Designing a nanobody against a bacterial DUF2283 protein

The target is a bacterial DUF2283 domain-containing protein: MNISYDKQADAMYIRFQEDKVEKTIKIQEGIIIDINSNGNLLGIELLDVSLKMPLESLSHIGFDFPIEKHKTLTSA

The starting nanobody, numbered sequentially along its chain, is: QVQLVESGGGLVQAGASLRLSCAASGSDSNASVASVGWYRQAPGKQRELVAAITDYSGRTNYADSVKGRFTISRDRAKNMVYLQMNSLKPEDTAVYYCNFVLRVHGGFEKSWGQGTQVTVSS

Predicted complex (target, then binder):
């Protein structure tokens, strides 16, 4: 997963996986998603990011996934 | 790709006004733009942001040193970006660069013009 932020544009892109974009869909104002031909989520674009969240939140990212210790084969 | 060509620079006296223009062309000059702006670089200094406009909501941002004197504007129909510079000071002497931030697959890239010289004499 890759997260890009451009301060000049005040825009963020969250890339979950690399693949060819089939569709780009506006979910609501300033939230846009990219989907592949199988309907899988490729990424999310957020616009006016500093108006939606404190800029301090951009320096700290937490992942609270229940990814338990596993013998390398536990599916998520 | 986008090509950016600046114009309108020159030699002026302190207190004068200039208007810089940036003509954008190429396949990405309208659809892929996330932000447009102006930077400047004086001799021996790093390139600094002067003014910018976000594409989505049109919000402007200015360097503190130019607030109230400079105004950025964009004409989407003509694919032009302008910098109106009033009350010019010798400290504004620099090469001014037009800049576009482009959406690329999964991220952002900056595109730059060749620059236009602004010289302000006392």
């Amino acid at each position: 997963m890759n997260i890009s932020y451009d301060k000049q544009a005040d825009a963020m892109y969250i890339r979950f996986q690399e693949d060819k974009v089939e569709k780009t869909i506006k979910i609501q104002e300033g939230i846009i998603i990219d989907i592949n031909s199988n309907g899988n989520l490729l990424g999310i674009e957020l616009l006016d990011v500093s108006l939606k969240m404190p800029l301090e939140s951009l320096s700290h990212i937490g992942f609270d996934f229940p990814i338990e210790k596993h013998k390398t084969l536990t599916s998520a | 790709q986008v090509q950016l060509v600046e114009s309108g620079g020159g030699l002026v006296q302190a207190g004068a006004s200039l208007r810089l223009s940036c003509a954008a062309s190429g396949s990405d000059s309208n659809a892929s733009v996330a932000s447009v702006g102006w930077y400047r670089q004086a001799p021996g200094k790093q390139r600094e942001l002067v003014a910018a406009i976000t594409d989505y909501s049109g919000r402007t941002n200015y360097a503190d040193s130019v607030k109230g004197r400079f105004t950025i504007s964009r004409d989407r129909a003509k694919n032009m970006v302008y910098l109106q510079m009033n009350s010019l000071k010798p400290e504004d002497t620099a090469v001014y660069y037009c800049n576009f931030v482009l959406r690329v697959h999964g991220g952002f890239e900056k595109s730059w013009g060749q620059g236009t010289q602004v010289t302000v004499s006392s």

All structures and binding effects here are computed, and it would take experiments to confirm them.

The first candidate changes the binder's serine 35 to threonine, glycine 106 to isoleucine and phenylalanine 108 to serine. These mutations are predicted to compromise binding severely, and no reliable pose emerges. In the starting design, Ser35 hydrogen bonds to the target's Gln8, while Phe108 lies against its Ser4, Asp6, Ala11 and Met12. A small serine cannot cover the same surface as that ring, which may explain part of the loss.

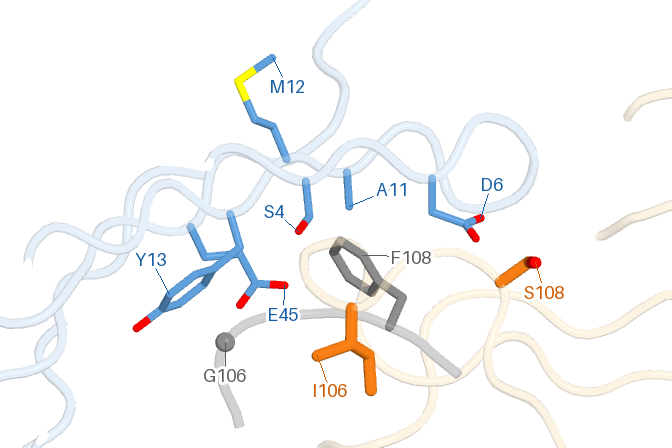
Phenylalanine 108 to serine and glycine 106 to isoleucine, laid onto the earlier pose, with old side chains gray, new ones orange and target residues including Asp6, Met12 and Tyr13 blue. Only one of the repeated predictions is pictured each time, with dashes for its possible hydrogen bonds; the description keeps to bonds found in a majority of the models.

Next come aspartate 28 to asparagine, serine 57 to asparagine and glycine 106 to glutamine. This variant's predicted affinity decreases. Binder position 28 makes no lasting contact either way, and Asn57 keeps serine's hydrogen bond to the target's Asp48. Where glycine only brushed the target, Gln106 rests on Tyr13, Arg15 and Val21 and hydrogen bonds to the backbone nearby. The binder's Phe108 shifts off the target's Ser4 toward Glu45, but the contacts do not clearly explain the drop.

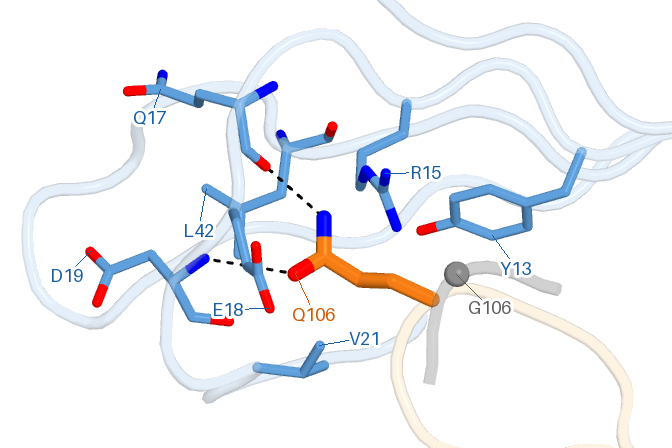
Glycine 106 to glutamine, with the target's Tyr13, Arg15, Gln17, Asp19, Val21 and Leu42.

When you put alanine 34 to proline, glycine 107 to leucine and phenylalanine 108 to tyrosine into the binder, predicted affinity holds. Pro34 sits more snugly on the target's Ala9, while Leu107, like glycine, hardly reaches the surface. Tyr108 preserves the ring's packing and adds hydrogen bonds to the target's Glu45 and Met12 backbone, though the binder's Lys110 lets go of the target's Gln8. Tyrosine seems tolerated here, but the starting design remains the running best.

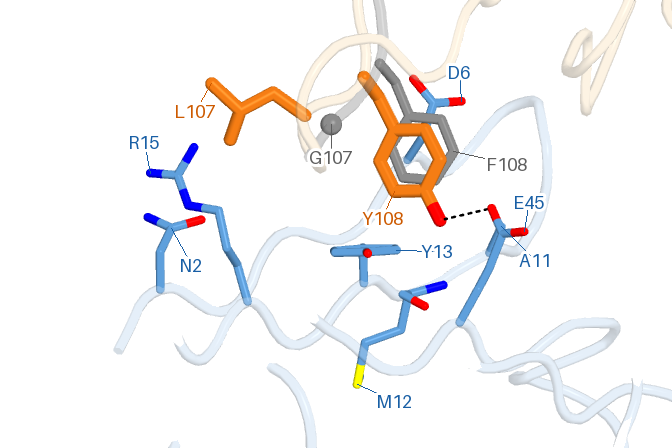
Phenylalanine 108 to tyrosine and glycine 107 to leucine, with the target's Asp6, Met12, Tyr13, Arg15 and Glu45.

With tyrosine 56 to tryptophan, serine 57 to threonine and phenylalanine 108 to arginine, the binder is predicted to fall far below the running best. Its placement becomes uncertain. Tyr56 had hydrogen bonded to the target's Glu29 and Gly30 backbone while leaning on Leu47 and Asp48, the partner of binder Ser57. Tryptophan is bulkier and has no hydroxyl, and arginine puts a charge where a hydrophobic ring sat. Either could be costly.

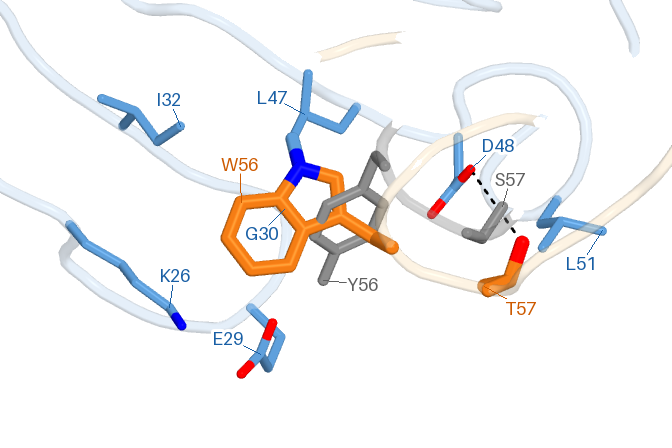
Tyrosine 56 to tryptophan and serine 57 to threonine, with the target's Glu29, Gly30, Leu47 and Asp48.

As a result of alanine 52 to threonine, asparagine 99 to serine and arginine 103 to phenylalanine, computed affinity decreases sharply. There is no dependable pose to inspect. The binder's Ala52 and Asn99 both met the target's Gln8, by packing and hydrogen bonding respectively, and Arg103 formed a salt bridge with its Glu45. Phenylalanine cannot pair with that negative charge, a plausible cost alongside the changes around Gln8.

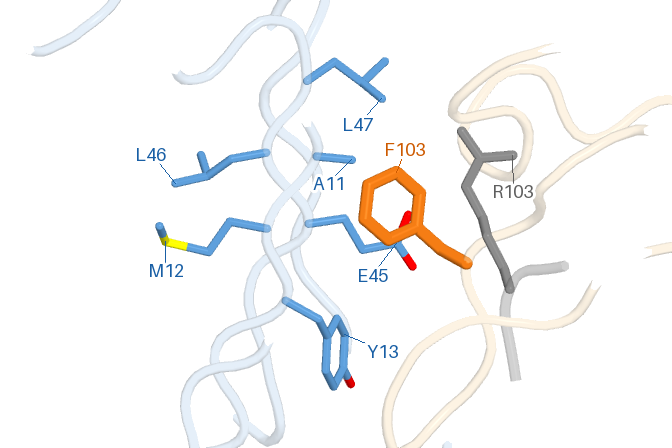
Arginine 103 to phenylalanine, with the target's Tyr13, Glu45 and Leu47.

Grafting asparagine 99 to histidine, glycine 106 to phenylalanine and phenylalanine 108 to aspartate onto the running best greatly loosens its predicted grip. The complex has no convincing arrangement. Aspartate would trade the ring's packing for a negative charge near the target's own Asp6, and histidine may fit poorly where asparagine bonded to the target's Gln8. An added ring at binder position 106 does not rescue the combination.

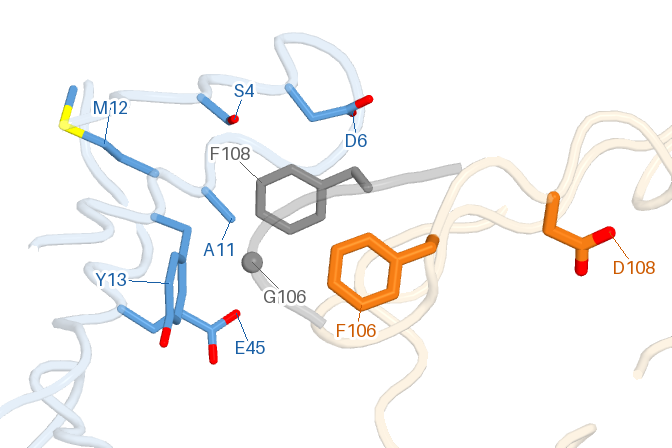
Phenylalanine 108 to aspartate and glycine 106 to phenylalanine, laid onto the earlier pose beside the target's Asp6, Met12, Tyr13 and Glu45.

In the computation, alanine 52 to tyrosine and histidine 105 to arginine together appear to be neutral. Tyr52 packs against the target's Gln8 just as alanine did, finding no new partner. His105 only skimmed the target's Val21, and Arg105 makes a backbone hydrogen bond to its Arg15. The binder also gains a bond from the Gly106 backbone and loses one from Lys110. The changes may simply balance, and the running best stays.

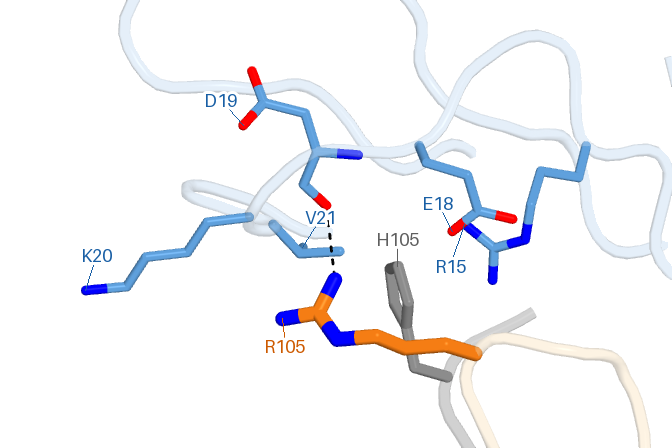
Histidine 105 to arginine, with the target's Arg15, Glu18, Asp19 and Val21.

The candidate carrying arginine 59 to serine and asparagine 99 to aspartate has a much lower predicted affinity. Arg59 formed salt bridges with the target's Asp10 and Asp48 and rested on Leu51, whereas the short, neutral serine holds on to nothing. Asp99 still hydrogen bonds to the target's Gln8. The lost salt bridges are the likelier cause, though adding negative charge against this acidic surface could also hurt.

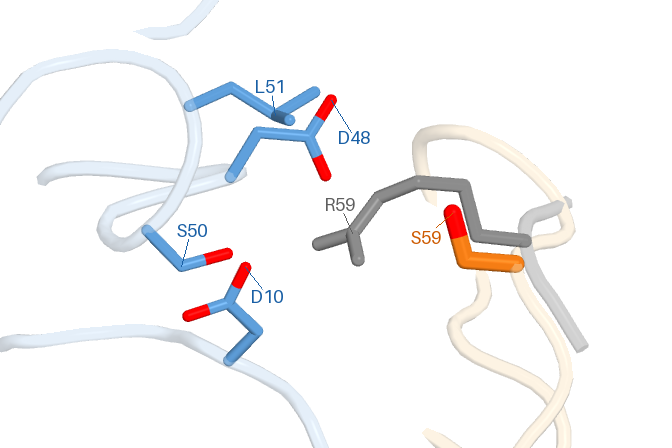
Arginine 59 to serine, with the target's Asp10, Asp48, Ser50 and Leu51.

When you introduce serine 35 to alanine, asparagine 99 to glycine and arginine 103 to aspartate, modelled affinity falls. Ala35 still packs on the target's Gln8 and Ala9 but gives up serine's hydrogen bonds, and Gly99 loses touch with Gln8 entirely. Asp103 replaces a salt bridge with a like charge beside the target's Glu45. Each mutation removes a polar interaction, so the cost may be shared.

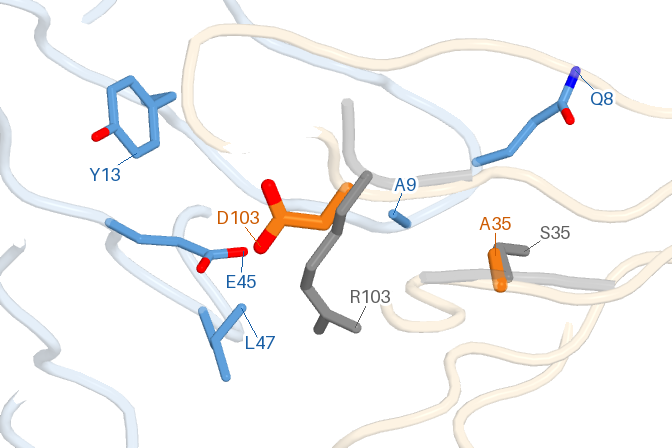
Serine 35 to alanine and arginine 103 to aspartate, with the target's Gln8, Ala9 and Glu45.

Given serine 57 to asparagine, valine 101 to alanine and phenylalanine 108 to tryptophan, the binder is expected to underperform the running best by a wide margin. Asn57 keeps the bond to the target's Asp48, but Ala101 is too short to maintain valine's packing on Asp6 and Gln8. Trp108 leaves the target's Ser4 and reaches Tyr13 and Glu45, while the binder's Tyr56 loses its bond to the target's Glu29. Perhaps the smaller and larger side chains together unsettle the fit.

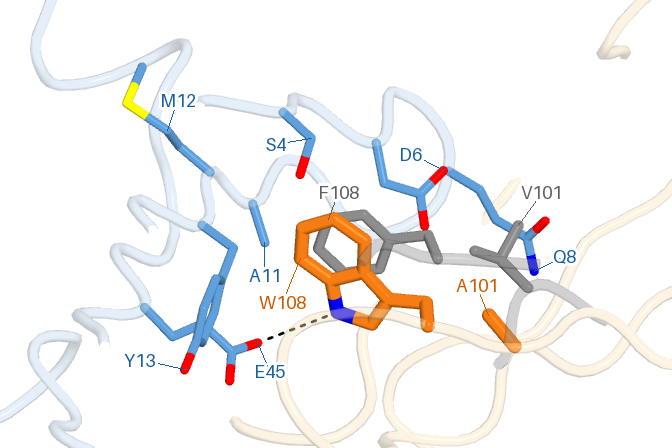
Phenylalanine 108 to tryptophan and valine 101 to alanine, with the target's Asp6, Gln8, Met12, Tyr13 and Glu45.

Following serine 35 to alanine, valine 101 to proline and phenylalanine 108 to leucine, predicted affinity drops steeply. No trustworthy pose is found. Alanine lacks the hydroxyl that serine offered the target's Gln8, and proline may distort the binder's CDR3 loop where valine met the target's Asp6 and Gln8. Leucine is hydrophobic but has no flat ring, although this candidate cannot show whether that alone matters.

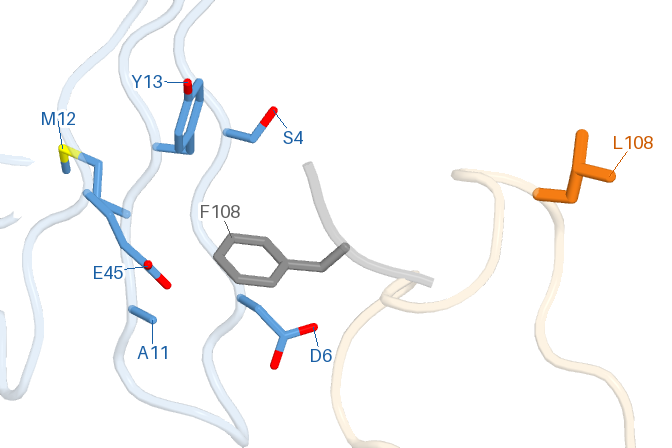
Phenylalanine 108 to leucine, laid onto the earlier pose beside the target's Ser4, Asp6, Ala11 and Met12.

Adding glycine 37 to leucine, tyrosine 56 to asparagine and glycine 106 to tyrosine leaves the binder with a far weaker predicted grip. Its position on the target is unresolved. Gly37 sat at the edge of the target's Gln8, where leucine might crowd the surrounding hydrogen bonds. Asparagine is probably too short to span the target's Glu29 and Leu47 as Tyr56 did, and the effect of a ring at binder position 106 is unclear.

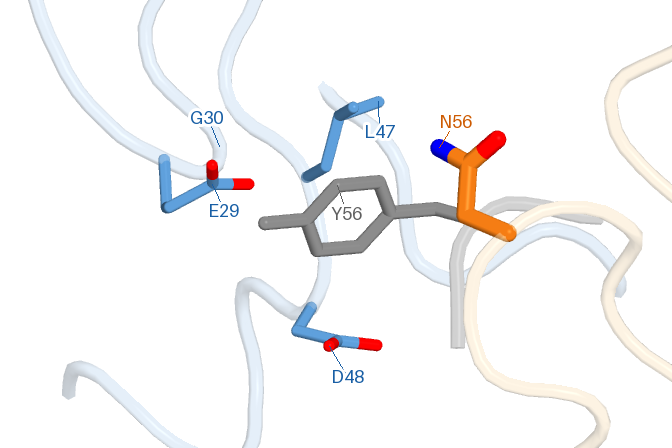
Tyrosine 56 to asparagine, laid onto the earlier pose beside the target's Glu29, Gly30, Leu47 and Asp48.

By prediction, alanine 34 to leucine, arginine 103 to lysine and histidine 105 to asparagine appear to boost binding. Lys103 keeps the salt bridge to the target's Glu45, adds one to Asp34 and packs on Tyr13. Asn105 settles onto the target's Val21, which histidine only grazed, while the binder's Leu34 makes just glancing contacts. A positive charge between acidic residues plausibly helps, but no mutation can be credited alone. All three carry forward in the new running best.

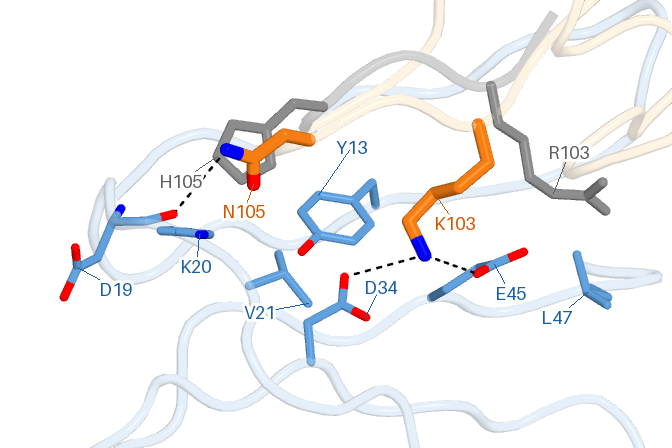
Arginine 103 to lysine and histidine 105 to asparagine, with the target's Tyr13, Val21, Asp34 and Glu45.

The next candidate takes serine 35 to proline, tyrosine 56 to phenylalanine and phenylalanine 108 to proline. Its computed affinity is greatly reduced, with no credible pose. The prolines remove a hydrogen bond to the target's Gln8 and the ring on its Asp6, Ala11, Met12 and Tyr13, and they may also strain the binder's loops. Phe56 seems the milder change, since Tyr56 in the running best simply packs on the target's Leu47 and Asp48.

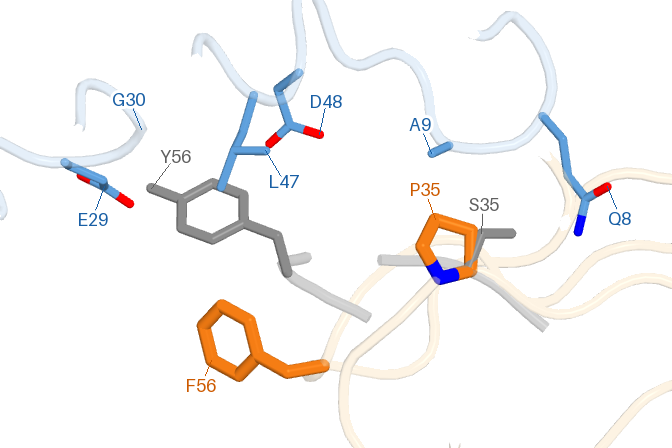
Tyrosine 56 to phenylalanine and serine 35 to proline, laid onto the earlier pose beside the target's Gln8, Ala9, Leu47 and Asp48.

When you return leucine 34 to alanine and change tyrosine 56 to asparagine, predicted affinity falls. Asn56 still touches the target's Leu47 and hydrogen bonds to Asp48, but offers less surface than a ring. Ala34 keeps only a faint contact with the target's Ala9. The binder's Val101 also leaves that alanine, and its Lys110 loses a salt bridge to the target's Asp6. Shrinking these side chains may loosen the wider interface.

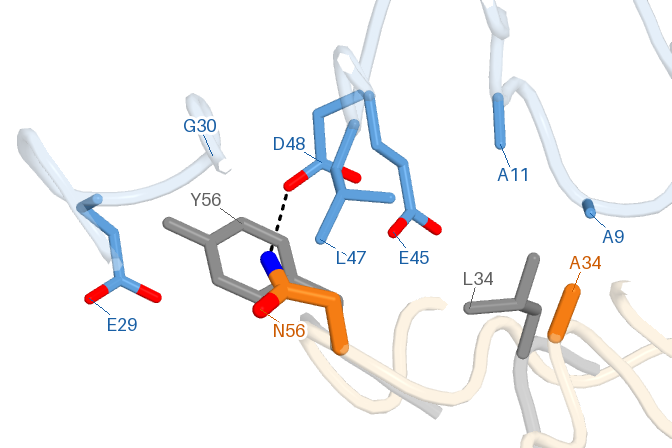
Tyrosine 56 to asparagine and leucine 34 to alanine, with the target's Ala9, Glu29, Leu47 and Asp48.

Assessed with glycine 106 to glutamine and glycine 107 to tyrosine, the binder is predicted to outperform the running best. Both glycines had scarcely met the target. Gln106 packs on its Tyr13, Arg15 and Val21 and hydrogen bonds to Tyr13, Arg15 and the backbone of Gln17, Asp19 and Leu42. Tyr107 lies against the target's Arg15 and Glu18, hydrogen bonding to the latter. Gln106 also appeared in an earlier, poorer candidate, so any benefit probably depends on the accompanying mutations. Both changes are kept.

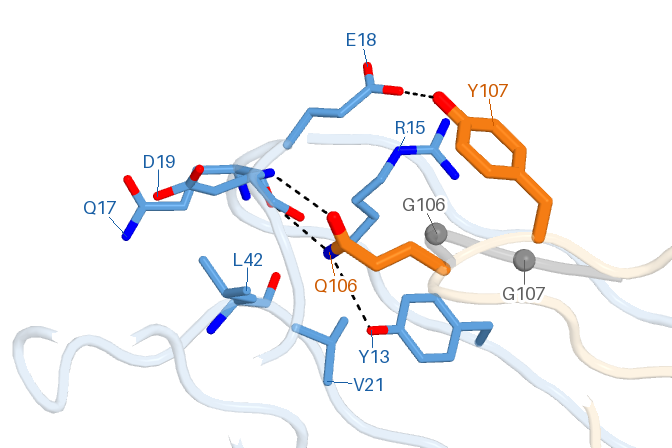
Glycine 106 to glutamine and glycine 107 to tyrosine, with the target's Tyr13, Arg15, Glu18, Asp19 and Val21.

That candidate is the overall best, with a confidently modelled interface and far better predicted binding than the start. It carries the new residues Leu34, Lys103, Asn105, Gln106 and Tyr107: QVQLVESGGGLVQAGASLRLSCAASGSDSNASVLSVGWYRQAPGKQRELVAAITDYSGRTNYADSVKGRFTISRDRAKNMVYLQMNSLKPEDTAVYYCNFVLKVNQYFEKSWGQGTQVTVSS

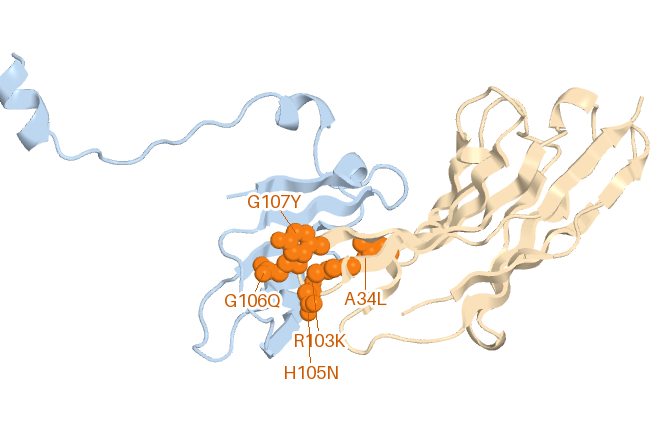
The final complex, with the target pale blue, the binder pale orange and side chains that differ from the start as orange spheres.

The predictions favor a binder that surrounds the target's Gln8 with hydrogen bonding side chains, here Ser35, Tyr39 and Asn99, with Val101 packing alongside. They favor positive charges facing the target's acids: Arg59 against Asp10 and Asp48, Lys103 against Asp34 and Glu45, and Lys110 near Asp6. Aromatic rings supply broad packing, with binder Tyr56 between the target's Glu29 and Leu47, and phenylalanine, or possibly tyrosine, at binder position 108 over the target's Ala11 and Met12. Glutamine and tyrosine at binder positions 106 and 107 together extend the interface across the target's Tyr13, Arg15 and Glu18.

The predictions disfavor removing the positive charges at binder positions 59 and 103, placing acids near the target's own, and disrupting the contacts around its Gln8. They also argue against losing Tyr56, or putting tryptophan or a nonaromatic residue at binder position 108. Because the mutations always came in groups, these preferences are inferences from combinations.